The target is ribosome-binding factor A from Ezakiella.

Target sequence: MDRRRQERINAEIKKVIAGALRDMKDPNVSSLTSVTEVSITNDLSFCDVKFSILGNNKEKNKIIETLKNAEGYFKTKIAKSISIRQVPELRIMLDDSIEYADHINSILKTLNIKHNDDNPLDEIEDYSNGEKYQNDDDFGRE

Starting minibinder: SPLLILKIIFKEVLKIAKKLGLSKKIVKMIKNTMKEIIKLAKKGKSEDDVGEYLASSFVKVAKEAKDDKEHTNVFYVGRLMQAGIEFYFKLKNQ

The predicted pose of the binder on its target:
Amino acid sequence: MDRRRQERINAEIKKVIAGALRDMKDPNVSSLTSVTEVSITNDLSFCDVKFSILGNNKEKNKIIETLKNAEGYFKTKIAKSISIRQVPELRIMLDDSIEYADHINSILKTLNIKHNDDNPLDEIEDYSNGEKYQNDDDFGRE
Amino acid sequence: SPLLILKIIFKEVLKIAKKLGLSKKIVKMIKNTMKEIIKLAKKGKSEDDVGEYLASSFVKVAKEAKDDKEHTNVFYVGRLMQAGIEFYFKLKNQ
């Protein structure tokens, strides 16, 4: 299977799993979980499926076990929705991606760049003082 | 101050929520969640307590999503808020 077909199958499976996830009855699963990565093997034998979960470690562990126990449900949705020769075995895992932490670090780096580049103390101090001014987009209610 | 940094992070995350095109109602719910989290952090609540509040609030926020795309964007915003909270507690505990 060539790379472009593999990428199309991955995208189709991801869409099917996302929809199936939203249809699950447990609101912690349907509302606080997102499929982030799908990667099928070239021979269609296995498909790695990564889920990102909003919650503490206890909730993440509980939800990931629920998802692993739902493998058959996901395979049924894939079989009904996607025209592939065989339905892969799903290797369901938690997405430990640092993507969100990287985004937070990027935000902080932008503030440090402004602080170092021109009037850094003034900008940080203005933002600090601005946390008290009234604005729909401002959290300055201290 | 760690609390100031959390407020800054939340302000930028709220801008992201608006840029993603989340509905006015959802943006307001997210902002109210942020305000309450800042209050809980100021009271000295634990990372687990703050995280539980975030999750319980976002069940409600996610239910307001009109379609899968909006739900995905709500989820993304919630995960950014969680990462910001985690960063805050790392700073506080240094």

All structures and binding outcomes described here are computed predictions, with no measurement behind them.

## Variant 1

R79->K and F87->Q, both in binder helix 4, together make a design superior to the starting one by the score. R79 hydrogen bonds to target S52, whereas K79 bonds to the backbone of target I53. Both lie against target L54 and Y100, near the positive K60. Q87 keeps the phenylalanine's contacts with target I104 and L108. Neither mutation can be credited alone, and the pair becomes the baseline.

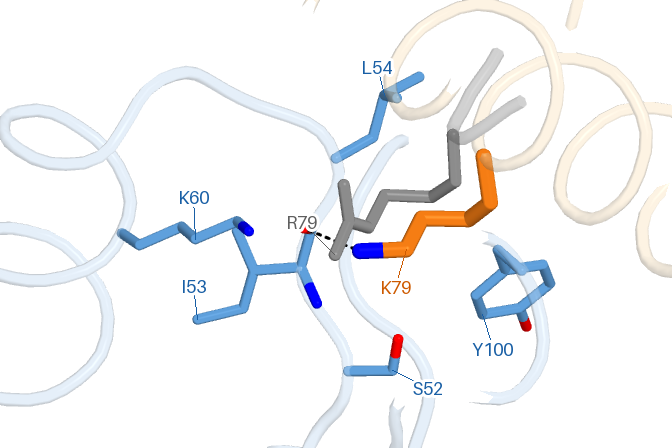
R79->K, with the old side chain gray, the new one orange and target S52, I53, L54, K60 and Y100 blue. Dashes in these pictures mark polar contacts in a single prediction; the text counts only contacts that most of the models share.

## Variant 2

With A55->E in helix 3 and H71->Y in helix 4, the design is level with the baseline. E55 fits against target L32 and G55 and hydrogen bonds to the N56 backbone, but brings its negative charge near target E59. Y71 adds a bond to the backbone of target T33. Repulsion may offset the new bonds. Neither mutation is kept.

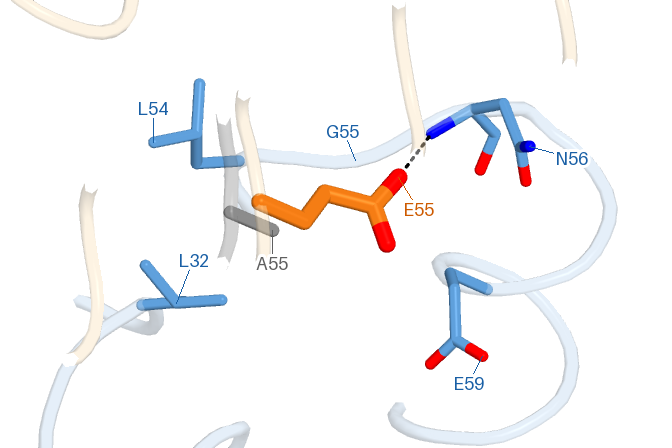
A55->E with target L32, G55, N56 and E59.

## Variant 3

H71->W alone is superior by the score. Tryptophan preserves the histidine's hydrogen bond to the backbone of target S31 and extends over T33 and S34. Its double ring probably helps by covering more surface while still offering an NH donor. W71 joins the baseline.

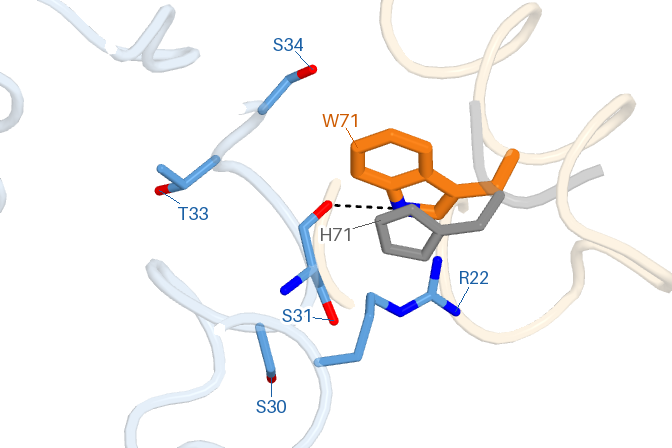
H71->W with target S31, T33 and S34.

## Variant 4

F75->V, in helix 4, is inferior to the baseline. The phenylalanine spans target L32, T33, S34, S52 and I53, while valine only grazes S31 and L32. Although hydrophobic, valine seems too short to reach these strands. F75 stays.

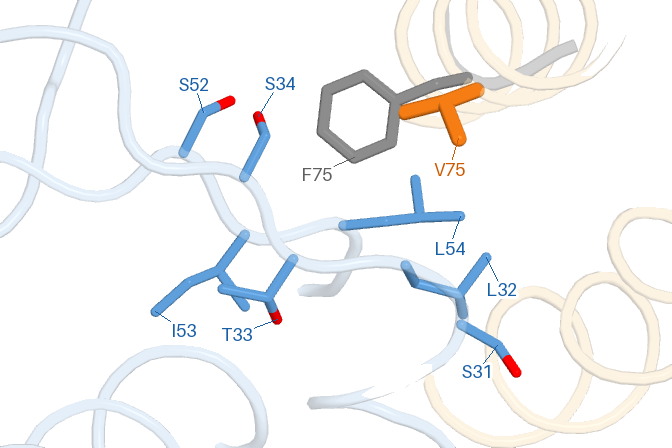
F75->V with target L32, T33, S34, S52 and I53.

## Variant 5

Combining F10->H in helix 1 with V59->L in helix 3 leaves the score about where it was. H10 gives up the phenylalanine's contact with target F139, and L59 meets target P27 and L32 just as valine does. The lost aromatic contact appears dispensable, and the longer aliphatic chain finds no new partner. The baseline is unchanged.

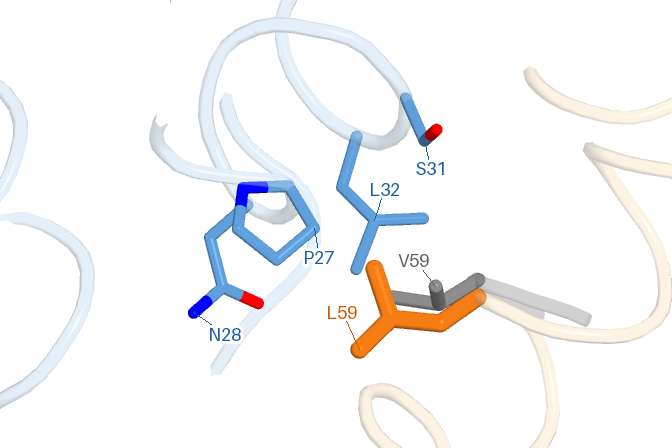
V59->L with target P27 and L32.

## Variant 6

K7->N in helix 1 and G78->V in helix 4 give a design far inferior by the score. K7 lies along target F139 and G140 and hydrogen bonds to the G140 backbone, whereas N7 only brushes target E123. V78 presses on target L54, which glycine hardly reaches. The binder repositions, and its F10 and M34 lose target F139. The shortened side chain at 7, crowding at 78, or both could be responsible. Both mutations are discarded.

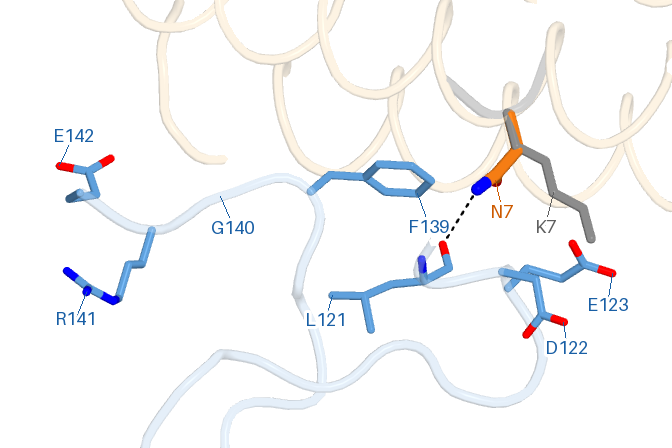
K7->N with target E123, F139 and G140.

## Variant 7

G51->I, in helix 3, proves superior to the baseline. Glycine scarcely meets target N56, but isoleucine rests against both G55 and N56. Nearby, binder D48, E52 and L54 gain contacts with target N56, E59 and L54, respectively. The added bulk plausibly fills a gap and seats the helix against this loop. I51 is carried forward.

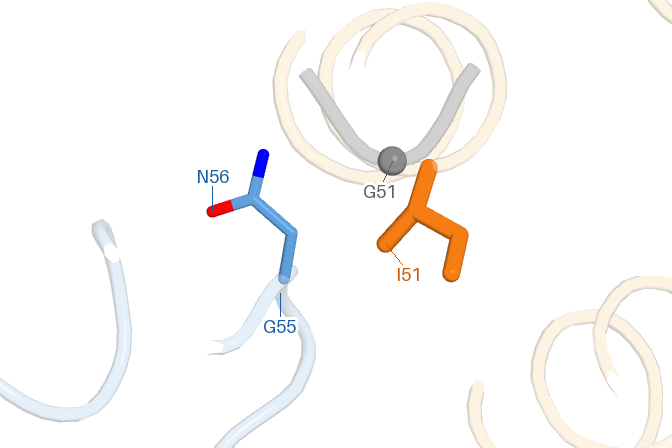
G51->I with target G55 and N56.

## Variant 8

F75->V, now with I51 present, is again inferior by the score. Contacts with target L32, T33, S34 and S52 dwindle to a light touch on S31 and L32. The better fit of helix 3 apparently cannot replace the ring, so F75 remains.

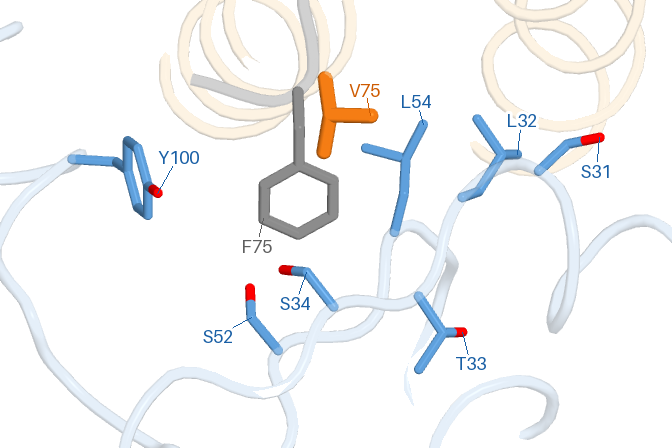
F75->V with target S31, L32, T33, S34 and S52.

## Variant 9

D48->E, in helix 3, is on a par with the baseline. The binder moves somewhat, but either acid touches target N56 and hydrogen bonds to it through the binder's backbone. Such a bond needs no particular side chain, which may explain the tolerance. D48 is retained.

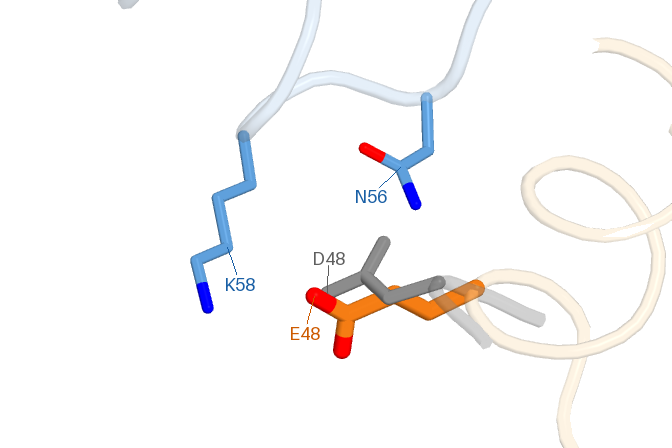
D48->E with target N56 and K58.

## Variant 10

The score is essentially indifferent to K39->R in helix 2. Neither residue holds a lasting contact with the target, and the charge is conserved. Binder I38 picks up target F139 without evident benefit. The mutation is not adopted.

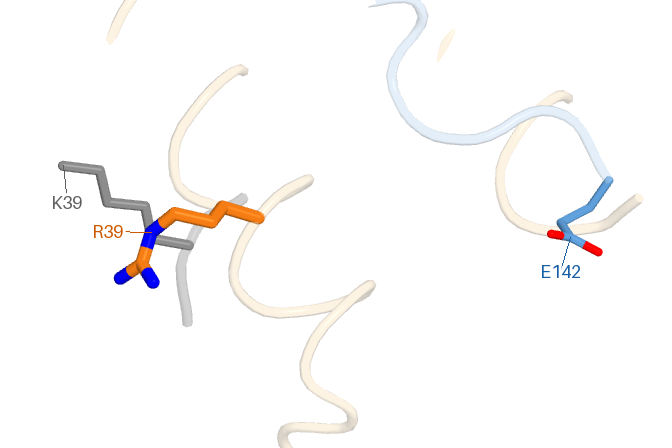
K39->R with target E142.

## Variant 11

F10->Y, in helix 1, is neither superior nor inferior. In this baseline F10 only skims target F139, and tyrosine finds no stable partner for its ring or hydroxyl. As with histidine earlier, the position looks peripheral. F10 stays.

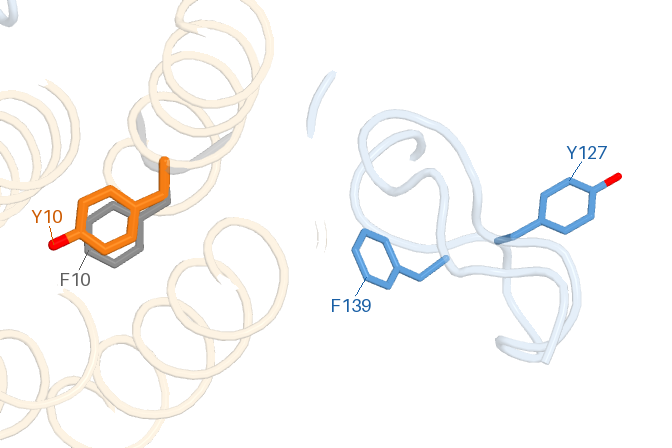
F10->Y with target Y127 and F139.

## Variant 12

Together, K35->Q in helix 2 and E52->K in helix 3 roughly tie with the baseline. Q35 drops the lysine's contact with target F139. K52 ends the repulsion between binder E52 and target E59, but forms no salt bridge in its place and only grazes target N56. The effects may be small or may cancel, and neither mutation is kept.

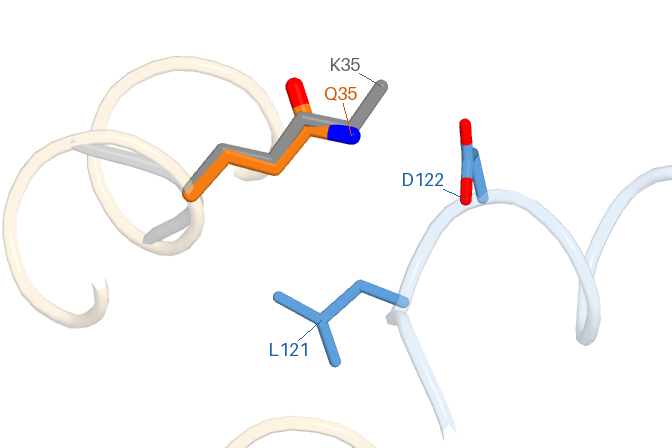
K35->Q, with the old binder laid onto the new pose, beside target L121 and D122.

## Variant 13

Pairing E52->K with L80->R in helix 4 is inferior by the score. K52 behaves as before. R80 keeps the leucine's contacts with target Y100 and H103 and adds a salt bridge to E99, but binder Y76 loses its contact with target Y100 and its hydrogen bond to H103. Since E52->K is tolerated in variant 12, L80->R is the likelier cause, though it is never tested alone. A long, charged chain may disturb this aromatic patch. The baseline stands.

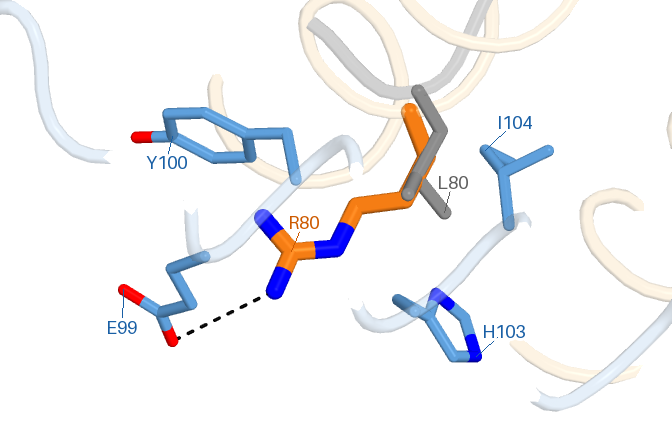
L80->R with target E99, Y100 and H103.

## Variant 14

K11->M, in helix 1, comes out even with the baseline. Lysine lightly touches target I124 and F139, while methionine settles against F139. The hydrophobic pairing is reasonable, but extra contact with the target's C-terminal stretch seems to count for little. K11 is retained.

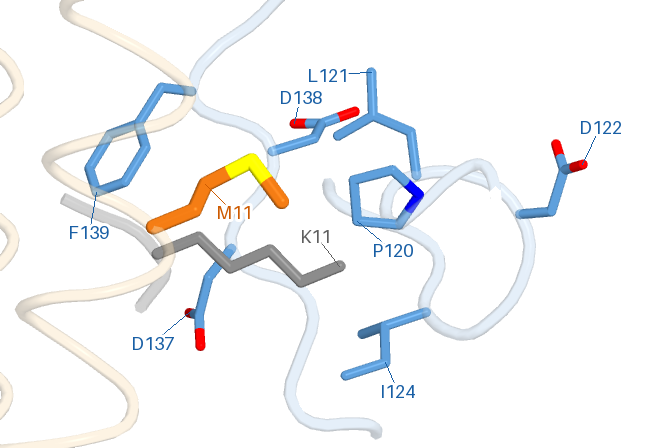
K11->M with target I124 and F139.

## Variant 15

By the score, F75->A is inferior. Alanine keeps none of the ring's contacts with target L32, T33, S34 and S52, and the binder sits differently. Along with both valine variants, this suggests that the position needs a large side chain. F75 stays.

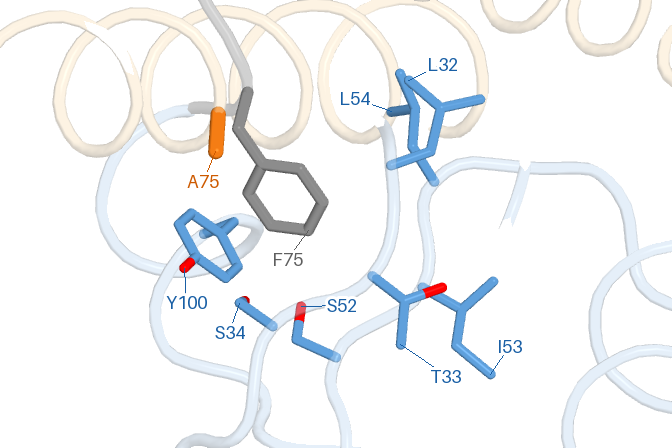
F75->A with target L32, T33, S34 and S52.

## Variant 16

I9->Y, in helix 1, yields a design inferior to the baseline. Isoleucine nestles against target I104 and L108, while tyrosine keeps I104 and trades L108 for I107. Binder A83 and Q87 also lose target Y100 and I104, respectively. The larger, more polar ring probably fits this aliphatic face poorly and loosens helix 4 beside it. The mutation is rejected.

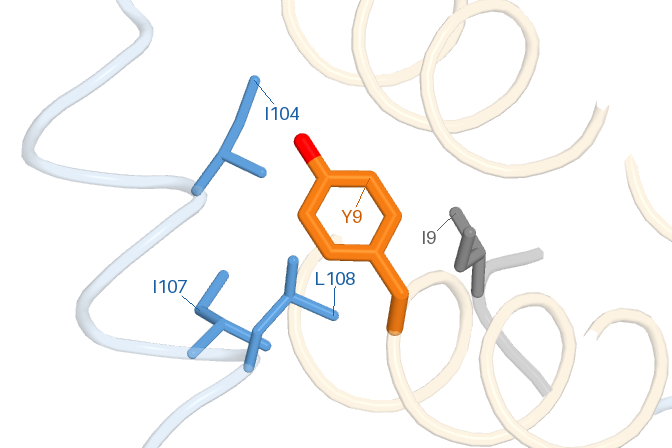
I9->Y with target I104, I107 and L108.

## Variant 17

K11->L in helix 1 with V59->I in helix 3 makes no appreciable difference to the score. L11 reaches target Y127, Y133, D138 and F139, well beyond the lysine's faint contacts, and I59 keeps the valine's partners, target P27 and L32. The contacts do not explain why the wider coverage brings no gain. Neither mutation is kept.

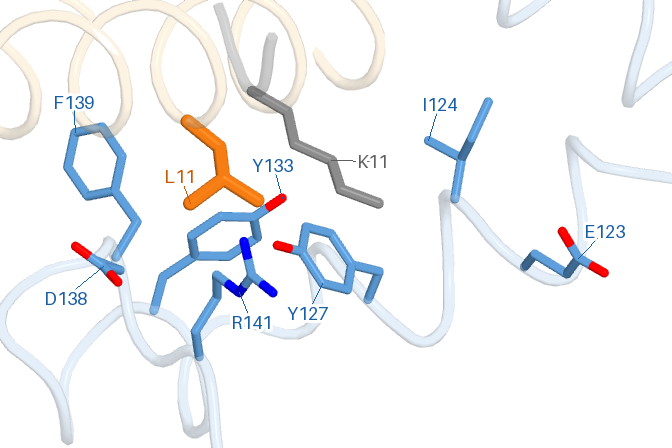
K11->L with target Y127, Y133, D138 and F139.

## Final design

The best design is variant 7, which carries G51->I, H71->W, R79->K and F87->Q. It is far superior to the starting design by the score, and its interface is predicted with confidence.

Final sequence: SPLLILKIIFKEVLKIAKKLGLSKKIVKMIKNTMKEIIKLAKKGKSEDDVIEYLASSFVKVAKEAKDDKEWTNVFYVGKLMQAGIEQYFKLKNQ

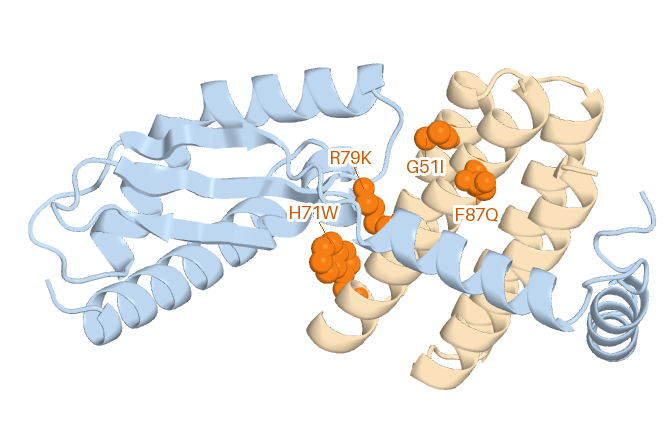
The final complex, with the target pale blue, the binder pale orange and side chains that differ from the start as orange spheres.

## What the target wants

The predictions favor large aromatics on binder helix 4 facing target S31 to S34 and S52: tryptophan at 71, which also hydrogen bonds to the target backbone, and phenylalanine at 75. On helix 3, they favor isoleucine over glycine at 51, against target G55 and N56.

Along the target helix from Y100 to L108, the preferred arrangement has aliphatic side chains at binder 9 and 80, with binder Y76 hydrogen bonded to target H103. K79 and Q87 are favored as a pair. The salt bridge from binder D68 to target R22 is present in the final model, but its worth is untested.

The changes to avoid are small residues at 75, tyrosine at 9, probably arginine at 80, and K7->N combined with G78->V. Valine, leucine and isoleucine all appear acceptable at 59, and the substitutions tried at 10, 11, 35, 39 and 48 offer no predicted gain in binding.